# Side-chain edits at a nanobody–endonuclease interface

The target is a group I intron-associated PD-(D/E)XK endonuclease from *Caldifermentibacillus hisashii*. The modelled site comprises a helix near its N terminus, an adjoining strand and nearby loops.

Target sequence: MANEAITKGRHAELIAITALLANGWTVMEPTAPDVYDLGITRPGSTEFRRVQVKMARLRHKDGTDWVVVNGTRNNGEYYGTDEIDYFIGVHDGVAYMFKNRGLSEYWCKPSELDERWTRLDASITNLSEAI

Starting nanobody (VHH) sequence: QVQLQESGGGLVQAGGSLRLSCAASGSISSIATMGWYRQAPGKLRELVAAITDLGLEYYADSVKGRFTISRDNAKNTVYLQMNSLKAEDTAVYYCNAVYRSGVRFYNYWGQGTQVTVSS

Co-folded model of the target and the binder:
Amino acid sequence: MANEAITKGRHAELIAITALLANGWTVMEPTAPDVYDLGITRPGSTEFRRVQVKMARLRHKDGTDWVVVNGTRNNGEYYGTDEIDYFIGVHDGVAYMFKNRGLSEYWCKPSELDERWTRLDASITNLSEAI
Amino acid sequence: QVQLQESGGGLVQAGGSLRLSCAASGSISSIATMGWYRQAPGKLRELVAAITDLGLEYYADSVKGRFTISRDNAKNTVYLQMNSLKAEDTAVYYCNAVYRSGVRFYNYWGQGTQVTVSS
């Protein structure tokens, strides 16, 4: 049996890869283990971005639900802004991308996810917003 | 090249059931994830369900307990069993396959199959 933590991590990575590809990113992973889970770039860009993928968790605090993404390594150290460009938090099968700010945790209300973080489930030019 | 062929869409009454199939053909070694997205008119395409090559399943909250995804790796085919269908399940359903070649990931989309749930 795969370790539950390892299985959840792989699950989150596959969701993120799927969402990134659907949003037009080129997606790669390092040949050997590295500080980032995925490397991404736009077609035709020379800009390489390093991404750490996390399964988000739901936490109840002060009568309100929060989506929480952990910004630390297993050893408790923060990811440096010079090491990781973005996090992808996977919540309820939806990948949300946001910039690494060197924090230990990132908190967002479920009602504000689309406003505060970049939702990656849109896979094409957004025709639904056309007039 | 990888090609995806959806089938099983159609018209069904609310509370009914439908089973979608998606077969992958072509150069299809190393398919990592197969799944279903849907898009209703005027809305964004959304993930419905996905299944990895390890058999890990994901479901959108709106379909949990009603939809079941399954995969036949020998046939490179994914199925979506849709039970207790509701009007809000009306959409074009797209099959998606993610495969790995070297260090890079790729995806392919089907042409879509219409599911219409009447009241």

All structures are computed, and the effect of each edit is inferred from a model's assessment of the interface, not measured. Numbering is sequential along each chain and follows no antibody scheme. Each design is made from, and compared with, the best so far, called the reference.

## N107L

With N107L in place, the binder is predicted to far outperform the starting design. In CDR3, N107 rests against target L21 alone, whereas leucine spans T18, L21 and A22 on the target helix. A nonpolar side chain probably suits this largely hydrophobic patch better than an amide does. This design becomes the reference.

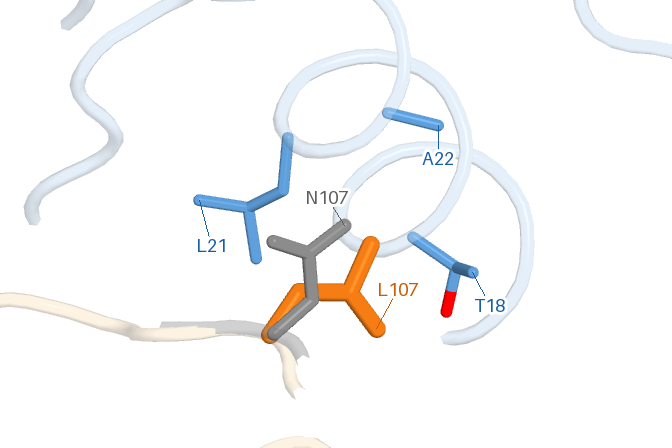
Binder edit N107L with target T18, L21 and A22, showing the old side chain in gray, the new one in orange and target residues in blue. Each close-up shows one of several predicted models, with close polar atoms joined by dashes; the text counts only contacts that most of the models share.

## L56S

Relative to the reference, L56S seems to leave predicted complex formation unaffected. This CDR2 position trades contact with target R10 for target H11, while binder R45 and V98 gain contact with target S123 and T18, respectively. The gains may simply offset the loss. The edit is not retained.

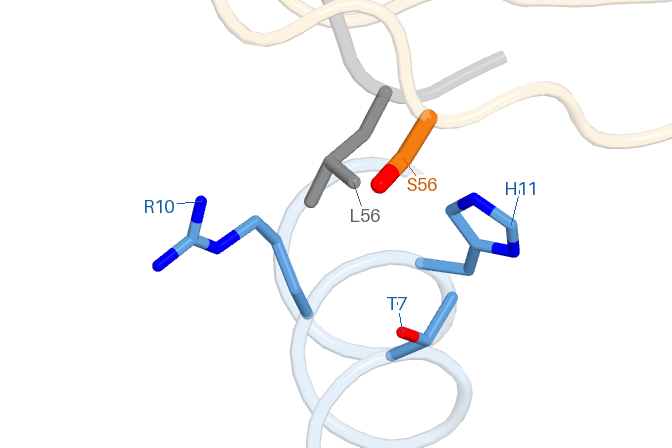
Binder edit L56S with target T7, R10 and H11.

## T33I, Y58L and V103A

By the model's reckoning, the T33I/Y58L/V103A variant is a weaker binder than the reference. In CDR2, L58 keeps the tyrosine's contact with target I15 but loses target H11 and the hydrogen bond to the target G93 backbone. In CDR3, A103 retains a backbone hydrogen bond with target E29 but no longer reaches target M28. In CDR1, I33 only grazes the helix, and binder Y37, L47 and L56 lose packing. No single edit can be blamed, and none is kept.

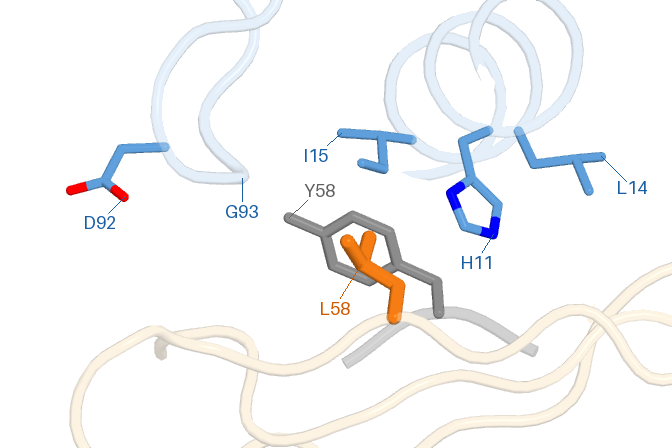
Binder edit Y58L with target H11, L14, I15, D92 and G93.

## V98L

With V98L in place, the binder is expected to underperform the reference. In CDR3, V98 lightly brushes target I17, T18 and L21. Leucine settles against target I17, but binder Y58 loses its hydrogen bond, and binder L56 and L107 lose target R10 and A22, respectively. In this background, the extra bulk may disturb other contacts. Valine stays.

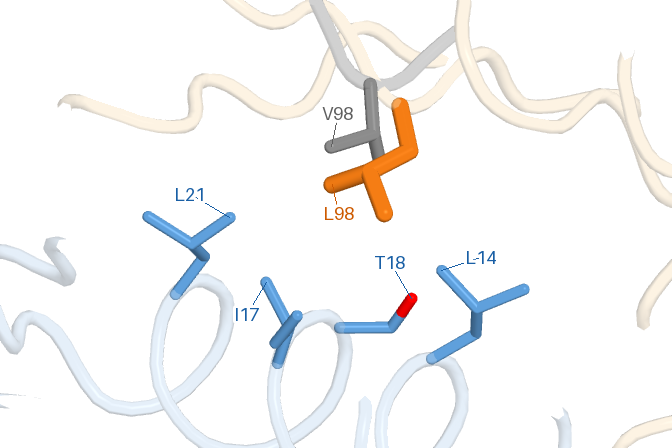
Binder edit V98L with target L14, I17, T18 and L21.

## Y58L, F105V and L107M

Relative to the reference, Y58L, F105V and L107M together seem to strongly disfavor complex formation in the model. Binder L58 again loses target H11 and G93. In CDR3, V105 keeps its backbone hydrogen bond with target V27 but lacks the ring's contacts with target I17 and M28, and M107 loses target T18. The pose also shifts, plausibly because packing thins at several points. The reference stands.

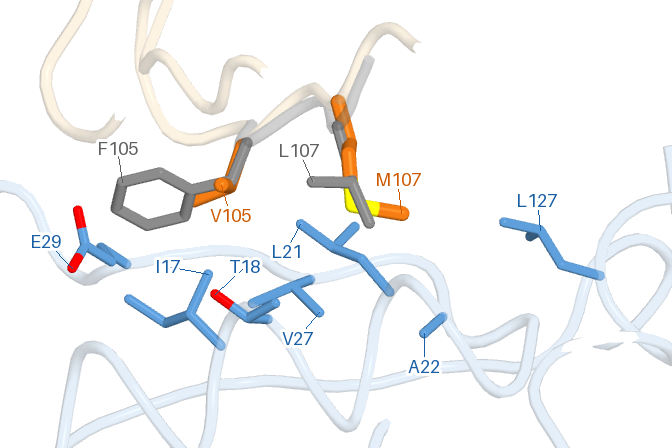
Binder edits F105V and L107M with target I17, T18, L21, A22, V27 and E29.

## F105S

The F105S variant is computed to be a far weaker binder than the reference and is dropped. Binder F105 bridges I17 on the target helix and target V27, M28 and E29. Serine preserves only the backbone hydrogen bond with target V27, suggesting that backbone pairing needs the support of the ring's nonpolar packing.

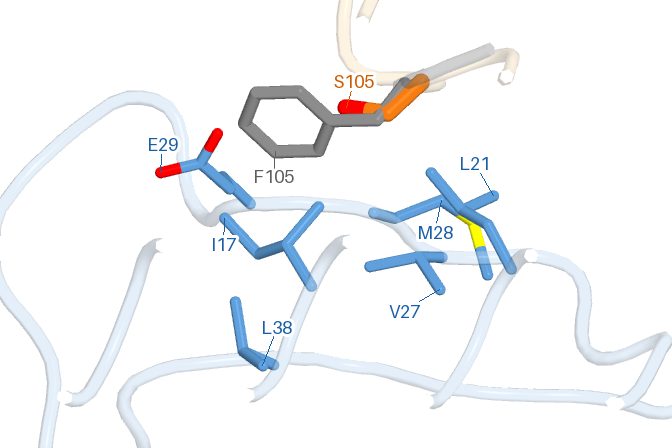
Binder edit F105S with target I17, L21, V27, M28, E29 and L38.

## R100H

With R100H in place, the binder is predicted to underperform the reference. In CDR3, R100 forms a salt bridge with target E29, whereas histidine makes no lasting target contact. Binder L107 also loses target T18. Histidine is shorter and mostly neutral, which probably makes it a poor partner for the carboxylate. Arginine stays.

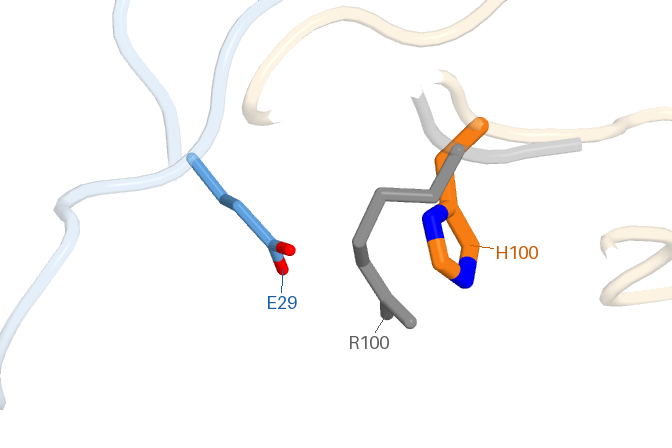
Binder edit R100H with target E29.

## A32V

Relative to the reference, A32V appears to leave modelled complex formation unchanged. In CDR1, A32 has no consistent target contact, and valine merely grazes target R10, probably too lightly to matter. The edit is not carried forward.

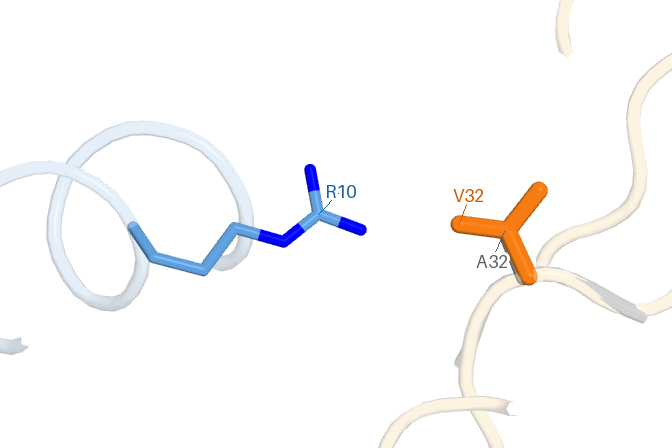
Binder edit A32V with target R10.

## T33S, L56S and R100K

By the model's reckoning, the T33S/L56S/R100K variant is a stronger binder than the reference. Binder S33 sits against target L14, which threonine only brushes. Binder S56 gives up target R10 to contact target H11 and hydrogen-bond with it. Binder K100 preserves the salt bridge with target E29 and adds packing against it. L56S alone makes little difference, so the gain probably involves the other edits or their combination. This design becomes the reference.

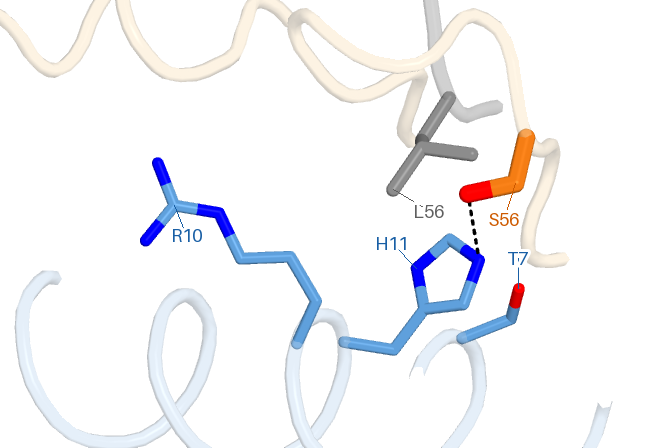
Binder edit L56S with target T7, R10 and H11.

## E57P, V98L and R104I

With E57P, V98L and R104I in place, the binder is predicted to match the reference. The backbone of binder P57 hydrogen-bonds to target H11, and binder L98 lies against target L14 and I17. However, binder I104 loses the arginine's packing against target T26 and M28, and binder S33 and T52 lose target L14. Gains and losses appear to balance, so the cost of V98L may depend on context. The reference is unchanged.

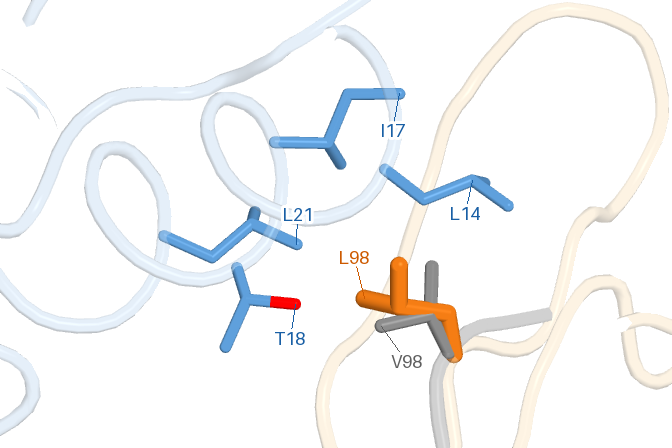
Binder edit V98L with target L14, I17, T18 and L21.

## A32D, K100N and L107Y

Relative to the reference, A32D, K100N and L107Y are predicted to greatly disfavor complex formation. The model cannot place this variant reliably, so its contacts are unknown. Removing the charge that pairs with target E29, or crowding target T18, L21 and A22 with tyrosine, could contribute. All three edits are discarded.

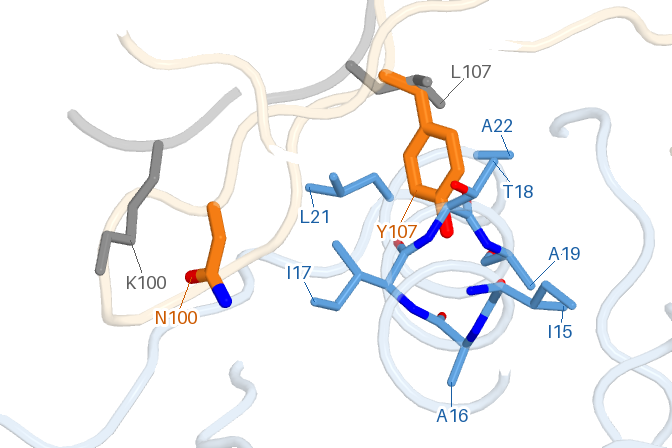
Binder edits K100N and L107Y, laid onto the reference pose, with target I15 through A19, L21 and A22.

## V98K

The V98K variant is modelled as a far weaker binder than the reference and is not kept. Binder V98 lies near target L14, I17 and T18, and the lysine variant yields no dependable pose. A long, charged side chain is probably hard to accommodate against this mostly nonpolar surface.

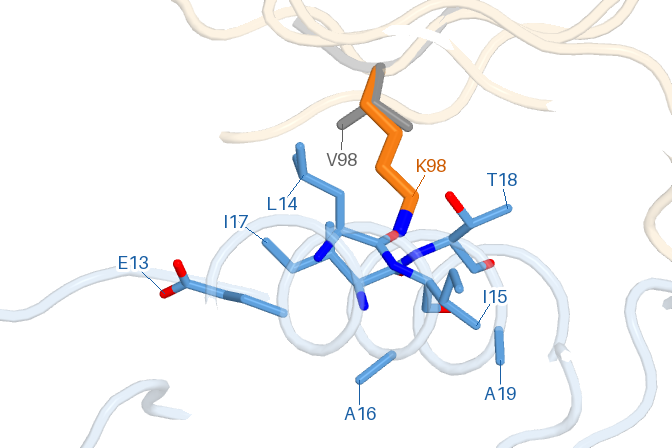
Binder edit V98K, laid onto the reference pose, with target E13 through A19.

## L107I

With L107I in place, the binder is expected to underperform the reference. Isoleucine retains target T18 and L21 but loses target A22. Because the two side chains share size and nonpolar character, the position of the branch probably matters. Leucine stays.

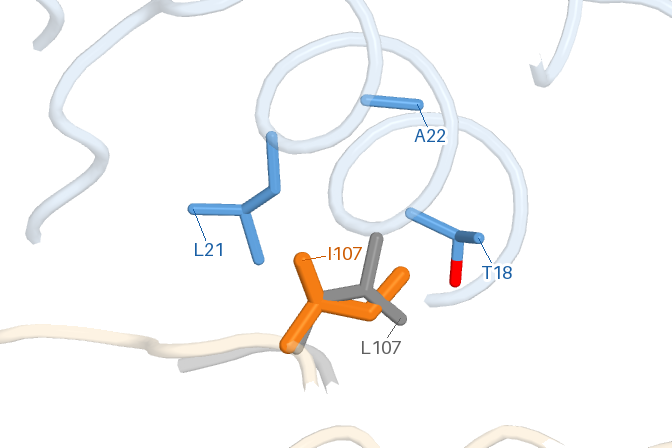
Binder edit L107I with target T18, L21 and A22.

## Y58S, N96H and Y106H

Relative to the reference, Y58S, N96H and Y106H seem to sharply disfavor predicted complex formation. Binder S58 hydrogen-bonds to target H11 but loses target I15 and G93. In CDR3, H96 and H106 only skim target T18 and L21, respectively, like the residues they replace. Binder L47 and L107 also lose packing. Loss of the Y58 ring is a plausible cause, though it is not isolated. The reference stands.

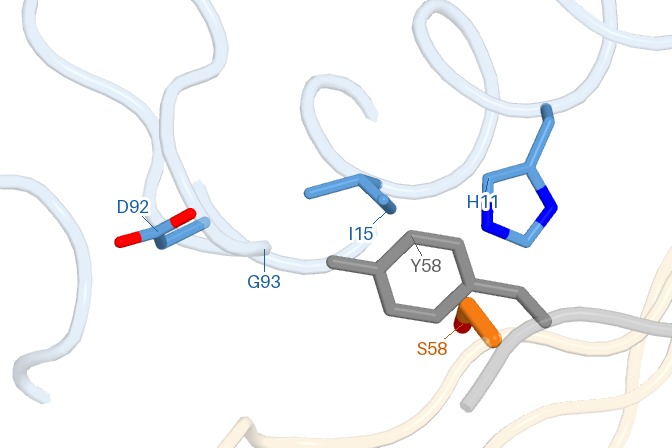
Binder edit Y58S with target H11, I15, D92 and G93.

## S33M, S56L and F105I

By the model's reckoning, the S33M/S56L/F105I variant is a much weaker binder than the reference. Binder M33 still meets target L14, while binder L56 exchanges the hydrogen bond with target H11 for contact with target R10. Binder I105 gains target L21 but loses target M28, and binder Y58 disengages from target G93. Much packing survives, so the contacts only partly explain the size of the drop. None of the edits is kept.

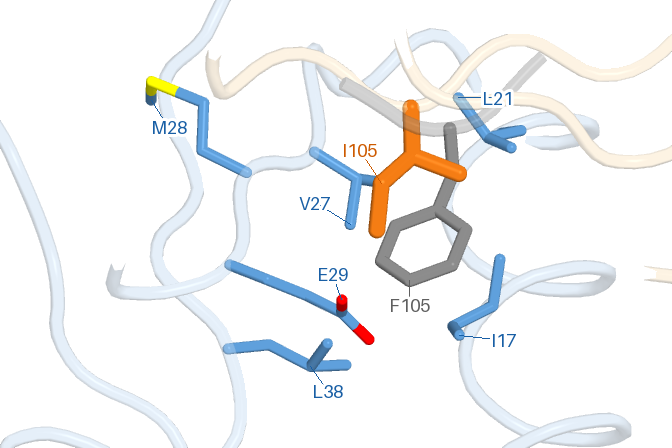
Binder edit F105I with target I17, L21, V27, M28, E29 and L38.

## Final design and target preferences

The best design carries T33S, L56S, R100K and N107L. It is predicted to far outperform the start, and its interface is modelled with confidence.

Final sequence: QVQLQESGGGLVQAGGSLRLSCAASGSISSIASMGWYRQAPGKLRELVAAITDLGSEYYADSVKGRFTISRDNAKNTVYLQMNSLKAEDTAVYYCNAVYKSGVRFYLYWGQGTQVTVSS

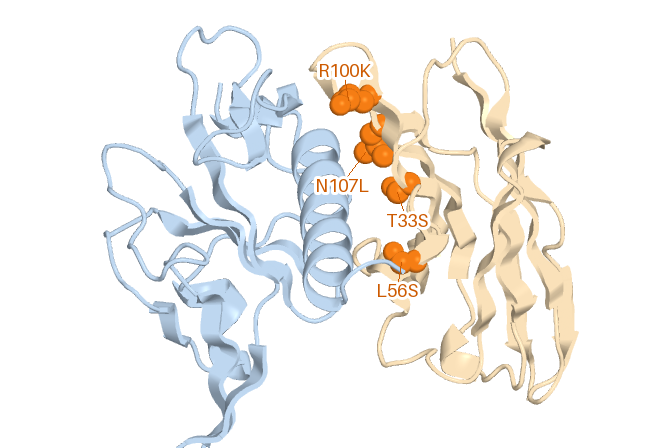
The final complex, with the target in pale blue, the binder in pale orange and side chains that differ from the start as orange spheres.

The predictions favor closely fitting nonpolar side chains in CDR3: leucine at binder position 107 against target T18, L21 and A22, and phenylalanine at 105 between helix and strand, alongside backbone pairing with target V27 and E29. They also favor a long, positive side chain at binder position 100, opposite target E29. Tyrosine at binder position 58, spanning target H11, I15 and G93, and serines at 33 and 56 appear preferred too, although that evidence comes from combined edits.

In the binder, the predictions argue against removing the ring at 105, losing the charge at 100, or placing asparagine or even isoleucine at 107. Position 98 is best left small and nonpolar, since leucine is tolerated only in combination and lysine is strongly disfavored.